# A nanobody against the C-terminal domain of glutathione S-transferase alpha-4

A phenylalanine, set directly after a proline, gave this site its most distinctive feature. It lay on a mostly helical surface that also offered methionines, glutamates and a lysine. The target was the C-terminal domain of rat glutathione S-transferase alpha-4, and the binder was a 116-residue nanobody. All structures and effects on binding described here were computed, and none was tested by experiment.

Target sequence: DLKERVRIDMYADGTQDLMMMIIGAPFKAPQEKEESLALAVKRAKNRYFPVFEKILKDHGEAFLVGNQLSWADIQLLEAILMVEEVSAPVLSDFPLLQAFKTRISNIPTIKKFLQPGSQRKPPP

Starting nanobody: EVQLVESGGGLVQPGRSLTLSCAASGFTVGELPMGWYRQAPGKQRELVAAIYRGLTLYADSVKGRFTISRDNAKNSIYLQMNSLRPEDTALYYCAAAGLGLNDKYWGQGTQVTVSS

Predicted structure:
Amino acid sequence: DLKERVRIDMYADGTQDLMMMIIGAPFKAPQEKEESLALAVKRAKNRYFPVFEKILKDHGEAFLVGNQLSWADIQLLEAILMVEEVSAPVLSDFPLLQAFKTRISNIPTIKKFLQPGSQRKPPP
Amino acid sequence: EVQLVESGGGLVQPGRSLTLSCAASGFTVGELPMGWYRQAPGKQRELVAAIYRGLTLYADSVKGRFTISRDNAKNSIYLQMNSLRPEDTALYYCAAAGLGLNDKYWGQGTQVTVSS
Repeated sequence: DLKERVRIDMYADGTQDLMMMIIGAPFKAPQEKEESLALAVKRAKNRYFPVFEKILKDHGEAFLVGNQLSWADIQLLEAILMVEEVSAPVLSDFPLLQAFKTRISNIPTIKKFLQPGSQRKPPP
Repeated sequence: EVQLVESGGGLVQPGRSLTLSCAASGFTVGELPMGWYRQAPGKQRELVAAIYRGLTLYADSVKGRFTISRDNAKNSIYLQMNSLRPEDTALYYCAAAGLGLNDKYWGQGTQVTVSS
């Protein structure tokens, strides 16, 4: 329980390195950009998303930690959204993460953050 | 067509501050990764700072001194440059790049000169 919370927090924090790889890639030479983005997608699919898919499966609750929204959920959502912009089918093997994305995205405070001017929607 | 127009450069003394602005047209800021590059005389252009969604990236040489920000209402990004040093003297460029595109878009540049 406590050790699992620490582990979840460590993995969620680790997705920041993934996101920094994605944000930095567009400013590289074209070949390096493509390689960095491909690597980011590969790490998400092979390292991070399988771990979180299993956590959600084993936990059986709406959130990664306990029964309420935490920073780990927000960090994972950000990572999912960023990787999806690079590779739209990235969650095809992760149905619980697909459900997680929808569920967390629709929480009112998070939904407000995702409104016009964000990476998700242009202004009306 | 994408346009990026920088402003706010100038001559300042060491230790002082400047804010650079980059007004974007042809796309909505926040849709693309955006950033600031600089090029000192005789040097290669280097990334200074980048912003995309809720994340920012800084070169080590400017961390703690420079802050990149985005104002969606003004369709602009900014670079707040504090504690300027002579080494920060350069032509500063605003840039935008699509995740699925190979090309970058550049502004014309705005000169920052830090000198006694």

Residues are numbered sequentially along each chain, without an antibody numbering scheme. In the starting model, the nanobody's Tyr37, Ala95 and Lys104 gathered around target Phe27, while its Pro33, Ala97 and Leu99 met target Pro26. From CDR2, Leu55 and Leu57 covered the target's methionines, and Tyr52 and Arg53 engaged target Glu85. The CDR3 backbone hydrogen-bonded to target Lys33.

## L101T

Computed against the starting design, L101T was positive for binding. This CDR3 position bonded to target Lys33 through its backbone, which threonine did just as leucine had. Elsewhere, binder Arg53 came near the like charge of target Arg120. Neither observation explained the gain, although a small polar side chain may have suited a position with no packing role. Thr101 was carried forward.

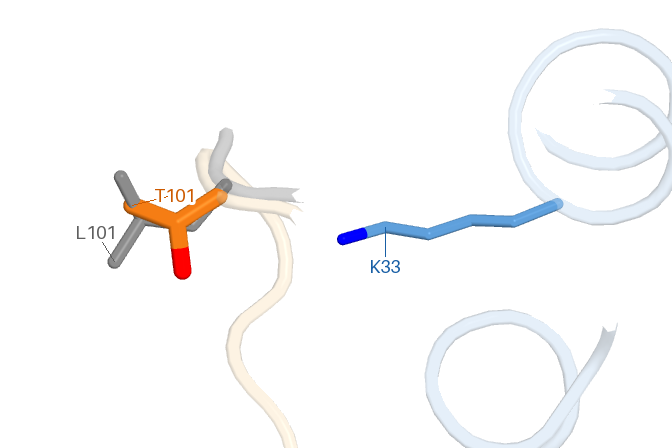
L101T beside target Lys33, with the old side chain in gray, the new one in orange and the target in blue. These views use one predicted model apiece and draw its polar contacts as dashes; the text follows the consensus of the predictions, so the two can differ.

## L55V and G100L

Predicted binding after L55V and G100L was far better than that of the best design so far. In CDR2, Leu55 had rested on target Met19, Met20, Ile23 and Met82; the shorter valine met Met19, Glu78 and Met82. The binder's Gly54 backbone gained a hydrogen bond to target Glu78, and its Arg53 reached target Lys121. In CDR3, Gly100 had grazed target Lys33, and leucine added light contact with Glu85 and Val86. Valine may have let CDR2 settle closer, but this mutant could not apportion the credit. Both substitutions were kept.

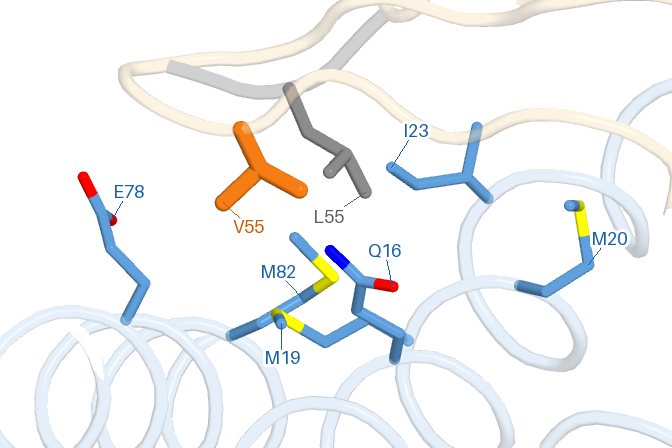
L55V among target Gln16, Met19, Met20, Ile23, Glu78 and Met82.

## A97I

Modeled binding of the target after A97I remained comparable. Isoleucine lay against target Pro26 and Phe27, as the CDR3 alanine had. The binder's Pro33 and Tyr37 gained contacts with that same pair, while its Thr28 and Leu47 lost theirs with target Pro122 and Met20. The extra bulk seemed to redistribute contact without net benefit, and Ala97 stayed.

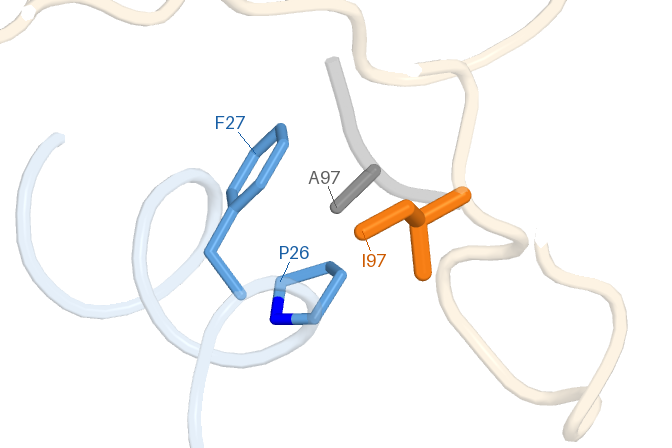
A97I next to target Pro26 and Phe27.

## E31M

The computed effect of E31M, relative to the best design so far, was flat. Glu31 in CDR1 had only brushed target Pro122, whereas methionine packed against it. A nonpolar chain is a reasonable partner for a proline ring, but this contact was perhaps too peripheral to matter. The substitution was not kept.

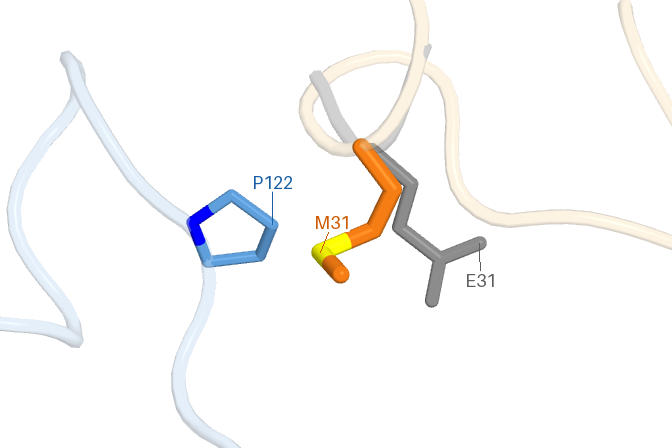
E31M beside target Pro122.

## G54Y, A95V and L100W

With G54Y, A95V and L100W, predicted binding was worse than that of the best design so far. Tyr54 in CDR2 exchanged glycine's backbone hydrogen bond to target Glu78 for packing against Trp71, Glu78 and Phe113. In CDR3, Val95 retained alanine's contact with target Phe27, and Trp100 pressed on target Glu85 and Val86, which leucine had only skimmed.

Although the binder's Pro33 and Tyr37 gained contacts, its Leu47, Arg53 and Leu57 lost some. The added bulk may have shifted the nanobody, but no substitution could be blamed individually, and all were dropped.

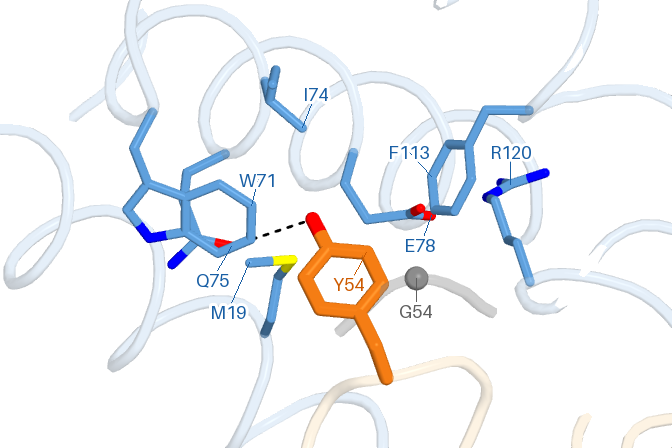
G54Y with nearby target residues, including Trp71, Glu78 and Phe113.

## G30S, Y58I and K104M

Binding of the target after G30S, Y58I and K104M was predicted to improve. Ser30 in CDR1 and Ile58 in CDR2 made no lasting contact, where their predecessors had grazed target Pro122 and Met20, respectively. Met104 in CDR3 gave up lysine's hydrogen bond to the backbone of target Lys28 but stayed against Phe27.

Binder Pro33 gained packing with target Pro26 and Phe27, and binder Tyr37 bonded to the Phe27 backbone, while the binder's Thr28 and Leu47 lost contacts. Its Arg53 also moved away from the like charge of target Lys121. A snugger enclosure of the phenylalanine was one possible cause of the gain. All three substitutions were carried forward.

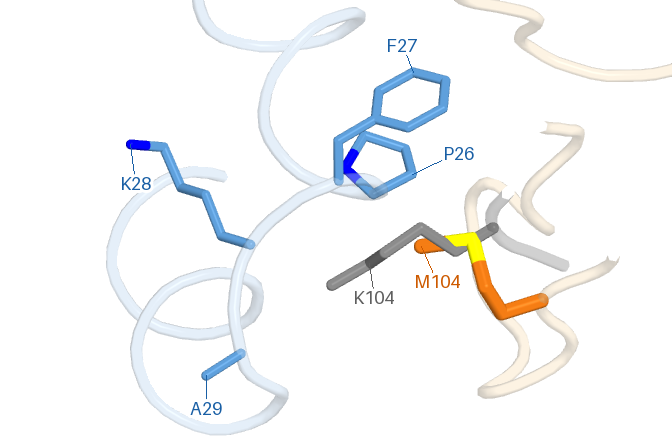
K104M beside target Pro26, Phe27, Lys28 and Ala29.

## L57Q, L99I and L100G

Computed against the best design so far, L57Q, L99I and L100G together were strongly negative for binding. Leu57 in CDR2 had covered target Met20 and Ile23, which the polar glutamine scarcely reached. In CDR3, Ile99 kept the backbone bond to target Lys33 but left Pro26 and Glu85 for Leu37, and Gly100 lost leucine's contact with target Val86. A new hydrogen bond from binder Ser30 to the backbone of target Gly117 did not compensate. Lost nonpolar packing in both loops was the likely cause, and the leucines stayed.

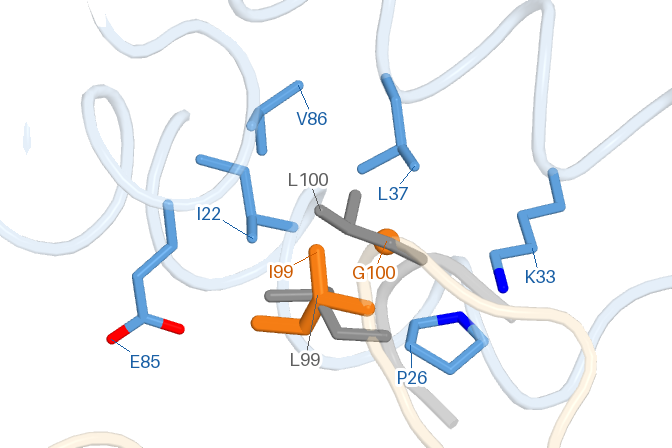
L99I and L100G among target Ile22, Pro26, Lys33, Leu37, Glu85 and Val86.

## I58Y

Expected binding after I58Y was on par with that of the best design so far. Neither residue held a steady contact with the target from this CDR2 position. The reversal suggested that the earlier gain had owed more to G30S, K104M or both than to Y58I. Ile58 was retained.

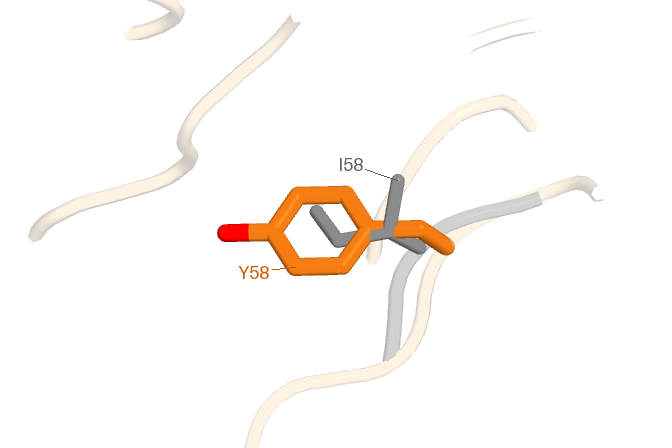
I58Y, with no target residue near enough to be drawn.

## G54T, A97V and M104K

After G54T, A97V and M104K, modeled binding of the target remained comparable. Where Gly54 had lightly touched target Glu78 and Arg120, threonine hydrogen-bonded to Glu78 and packed against it, Phe113 and Arg120. Val97 kept alanine's partners, target Pro26 and Phe27. Lys104 traded methionine's packing on target Phe27 for a bond to the Lys28 backbone. The effects may have cancelled or may each have been small. None of the substitutions was adopted.

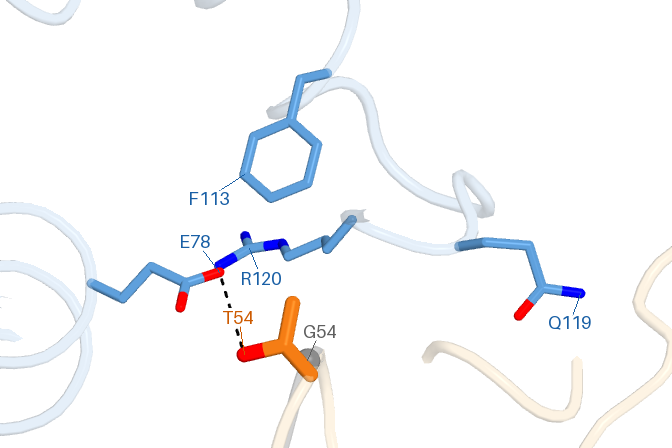
G54T near target Glu78, Phe113, Gln119 and Arg120.

## P33M

P33M was computed to be strongly negative for binding relative to the best design so far. The CDR1 proline had sat against target Pro26 and Phe27. Methionine kept both and extended to Ile22 and Ile23, while binder Leu99 gained target Val86, so the contacts alone did not explain the loss. Proline's compact ring and restricted backbone may have maintained a shape that a long, flexible chain could not. Pro33 stayed.

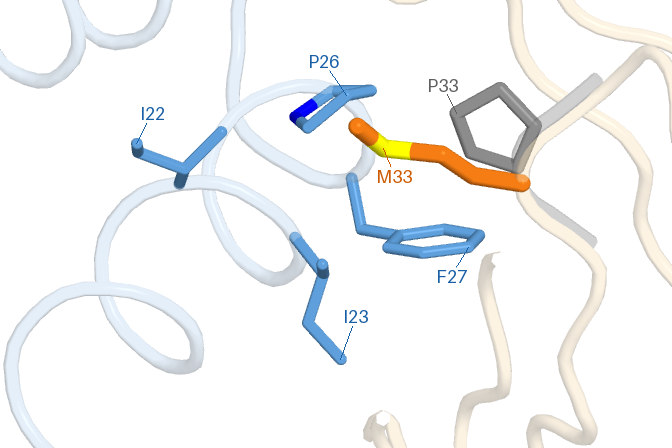
P33M facing target Ile22, Ile23, Pro26 and Phe27.

## T56A

The nanobody carrying T56A was predicted to bind about as well as the best design so far. Thr56 in CDR2 had made only glancing contact with target Met20 and Ile23; alanine did likewise and also brushed Pro122. The threonine hydroxyl apparently contributed little, but removing it offered no advantage, and Thr56 remained.

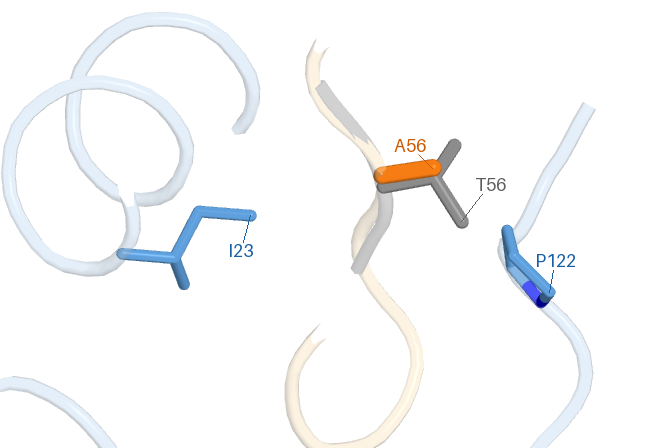
T56A with target Ile23 and Pro122.

## P33G, Y52E and G54T

Predicted binding of the target after P33G, Y52E and G54T deteriorated sharply. The mutant could not be placed reliably on the target, so its contacts were unknown. Previously, Pro33 had met target Pro26 and Phe27, Tyr52 had lain against target Ile23 and hydrogen-bonded to Glu85, and Gly54 had grazed target Glu78 and Arg120. Glycine may have loosened CDR1, and a glutamate facing target Glu85 could have been repelled. The mutant was set aside.

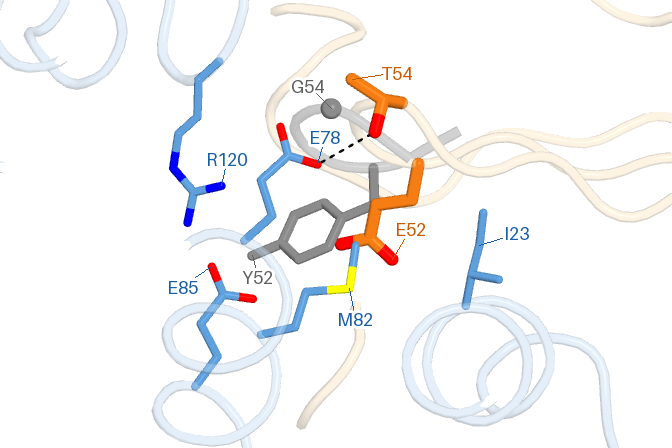
Y52E and G54T with target Ile23, Glu78, Met82, Glu85 and Arg120.

## V55L

Set against the best design so far, V55L was negative for computed binding. Both side chains contacted target Met19, Met20, Ile23 and Met82, so the difference presumably lay in fit, with the shorter, beta-branched valine nesting more easily. This isolated reversal supported a share for L55V in the earlier joint gain. Val55 was kept.

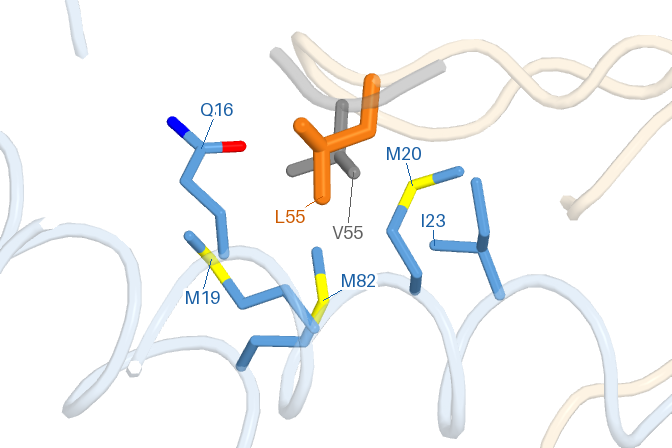
V55L among target Gln16, Met19, Met20, Ile23 and Met82.

## A50L, Y52K and A97L

Modeled binding after A50L, Y52K and A97L was far worse than that of the best design so far, and no dependable bound arrangement emerged. Ala50 in CDR2 and Ala97 in CDR3 had both adjoined target Phe27, where a pair of leucines may have been too much. Lysine offered a charge complementary to target Glu85 but lacked the tyrosine ring that had rested on Ile23 and Glu85. These possible causes could not be separated, and nothing was carried forward.

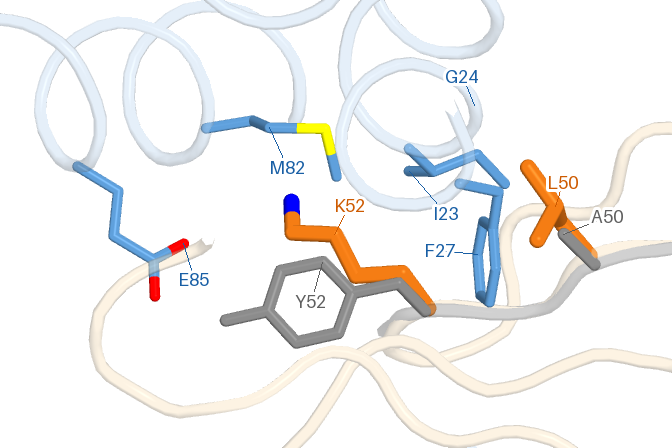
Y52K and A50L, laid onto the earlier design's pose, with target Ile23, Gly24, Phe27, Met82 and Glu85.

## A95Y, A97F and L100Y

Binding of the target after A95Y, A97F and L100Y was expected to deteriorate greatly. Ala95 had skimmed target Phe27, Ala97 had met target Pro26 and Phe27, and Leu100 had leaned on target Val86. With aromatic rings at all three CDR3 positions, the model gave no trustworthy placement. Crowding was a plausible inference, especially where rings replaced methyl groups. The mutant was discarded.

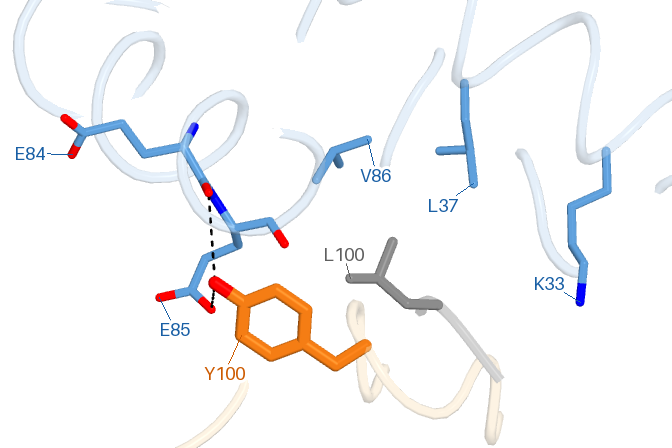
L100Y with target Lys33, Leu37, Glu84, Glu85 and Val86.

## V55W

The computed effect of V55W on binding was negative compared with the best design so far. Tryptophan kept valine's contacts with target Met19, Ile23 and Met82, lost Met20, and spread to the polar Gln16, Gln75 and Glu78. Binder Tyr52 also gained target Met82. As with leucine, a larger side chain seemed to suit this patch less well, despite its wider reach. Val55 stayed.

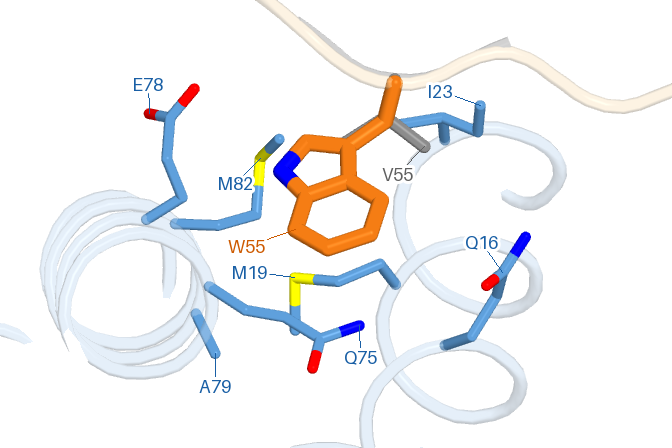
V55W among target Gln16, Met19, Ile23, Gln75, Glu78, Ala79 and Met82.

## G98Q

Predicted binding after G98Q was level with that of the best design so far. Glutamine preserved glycine's backbone hydrogen bond from CDR3 to target Lys33, and binder Asn102 picked up a contact with target Pro30. Because the bond used the main chain, the added side chain probably mattered little. Gly98 was retained.

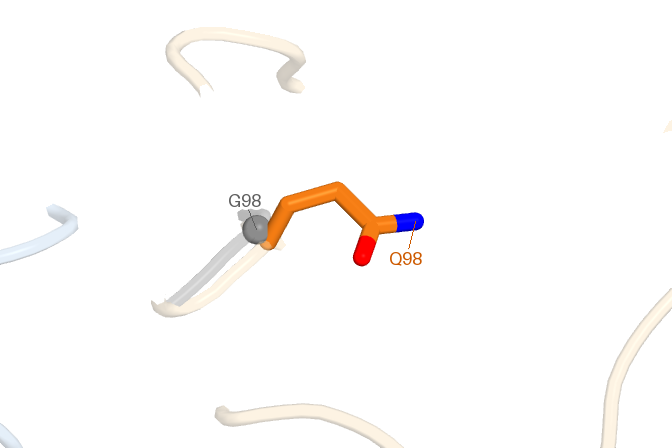
G98Q, with no target residue close enough to appear.

## L100W

Modeled binding of the target after L100W deteriorated. Leucine had rested against target Val86, whereas tryptophan lay on Glu85; binder Asn102 also gained target Pro30. Exchanging an aliphatic partner for a charged one, already engaged by the binder's Tyr52 and Arg53, was plausibly a poor trade. The result suggested that Trp100 had also burdened the mutant that combined it with G54Y and A95V. Leu100 stayed.

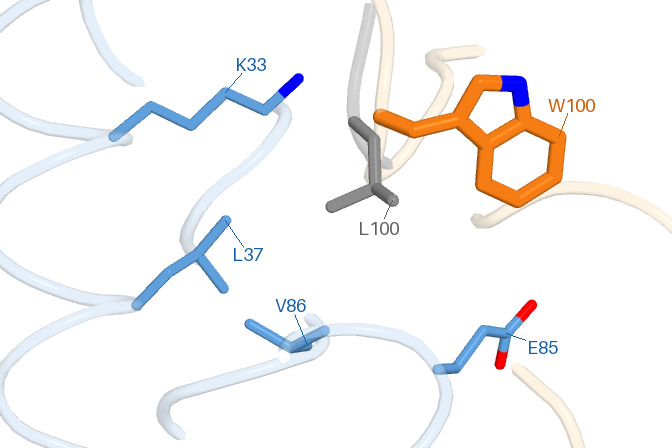
L100W near target Lys33, Leu37, Glu85 and Val86.

## P33L, Y52L and T56L

Computed against the best design so far, P33L, Y52L and T56L were strongly negative for binding, and the mutant's position on the target was uncertain. It lacked the proline that had fitted target Pro26 and Phe27, and the tyrosine hydroxyl that had bonded to target Glu85. Thr56 had only brushed target Met20 and Ile23, making the other two substitutions likelier causes, though none was isolated. All were rejected.

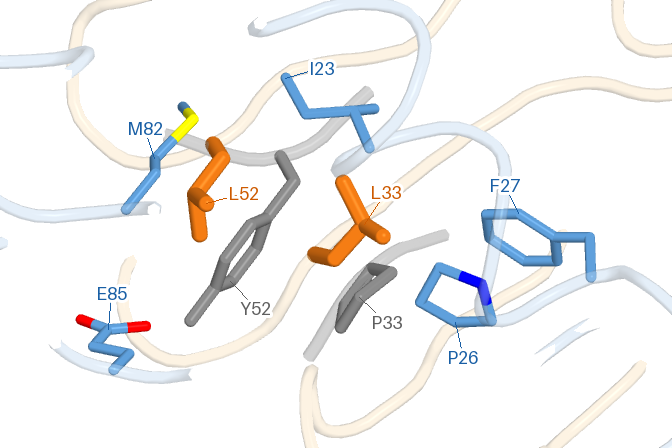
P33L and Y52L with target Ile23, Pro26, Phe27, Met82 and Glu85.

## The resulting design and the target's preferences

The best design overall carried G30S, L55V, Y58I, G100L, L101T and K104M. Its predicted binding was far better than that of the starting nanobody, and its interface was modeled with confidence.

Final sequence: EVQLVESGGGLVQPGRSLTLSCAASGFTVSELPMGWYRQAPGKQRELVAAIYRGVTLIADSVKGRFTISRDNAKNSIYLQMNSLRPEDTALYYCAAAGLLTNDMYWGQGTQVTVSS

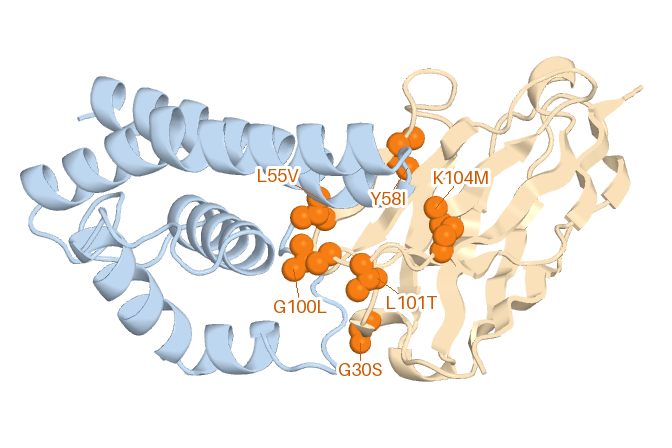
The whole final complex, with the target in pale blue, the binder in pale orange and the side chains that differ from the start as orange spheres.

The predictions favored a close, largely nonpolar enclosure of target Pro26 and Phe27, built from the binder's Pro33, Tyr37, Leu47, Ala50, Ala97 and Met104. Proline was much preferred to methionine at binder position 33, whereas position 97 accepted alanine or isoleucine. Over target Met19, Met20, Ile23 and Met82, they favored a compact valine at binder position 55, with Leu57 alongside.

The favored polar contacts joined binder Tyr52 and Arg53 to target Glu85, by a hydrogen bond and a salt bridge, and the backbone of binder residues 98, 99 and 101 to target Lys33. Threonine was preferred to leucine at 101, while leucines at 99 and 100 supplied packing against target Pro26 and Val86. The case for binder Tyr52, Leu57 and Leu99 rested on their contacts and on combined substitutions only.

The substitutions tried singly at binder positions 31, 56, 58 and 98 made little predicted difference. The models argued against side chains larger than valine at 55, tryptophan at 100, several bulky additions at once around target Phe27, and combinations that removed the binder's Tyr52 or stripped its interfacial leucines.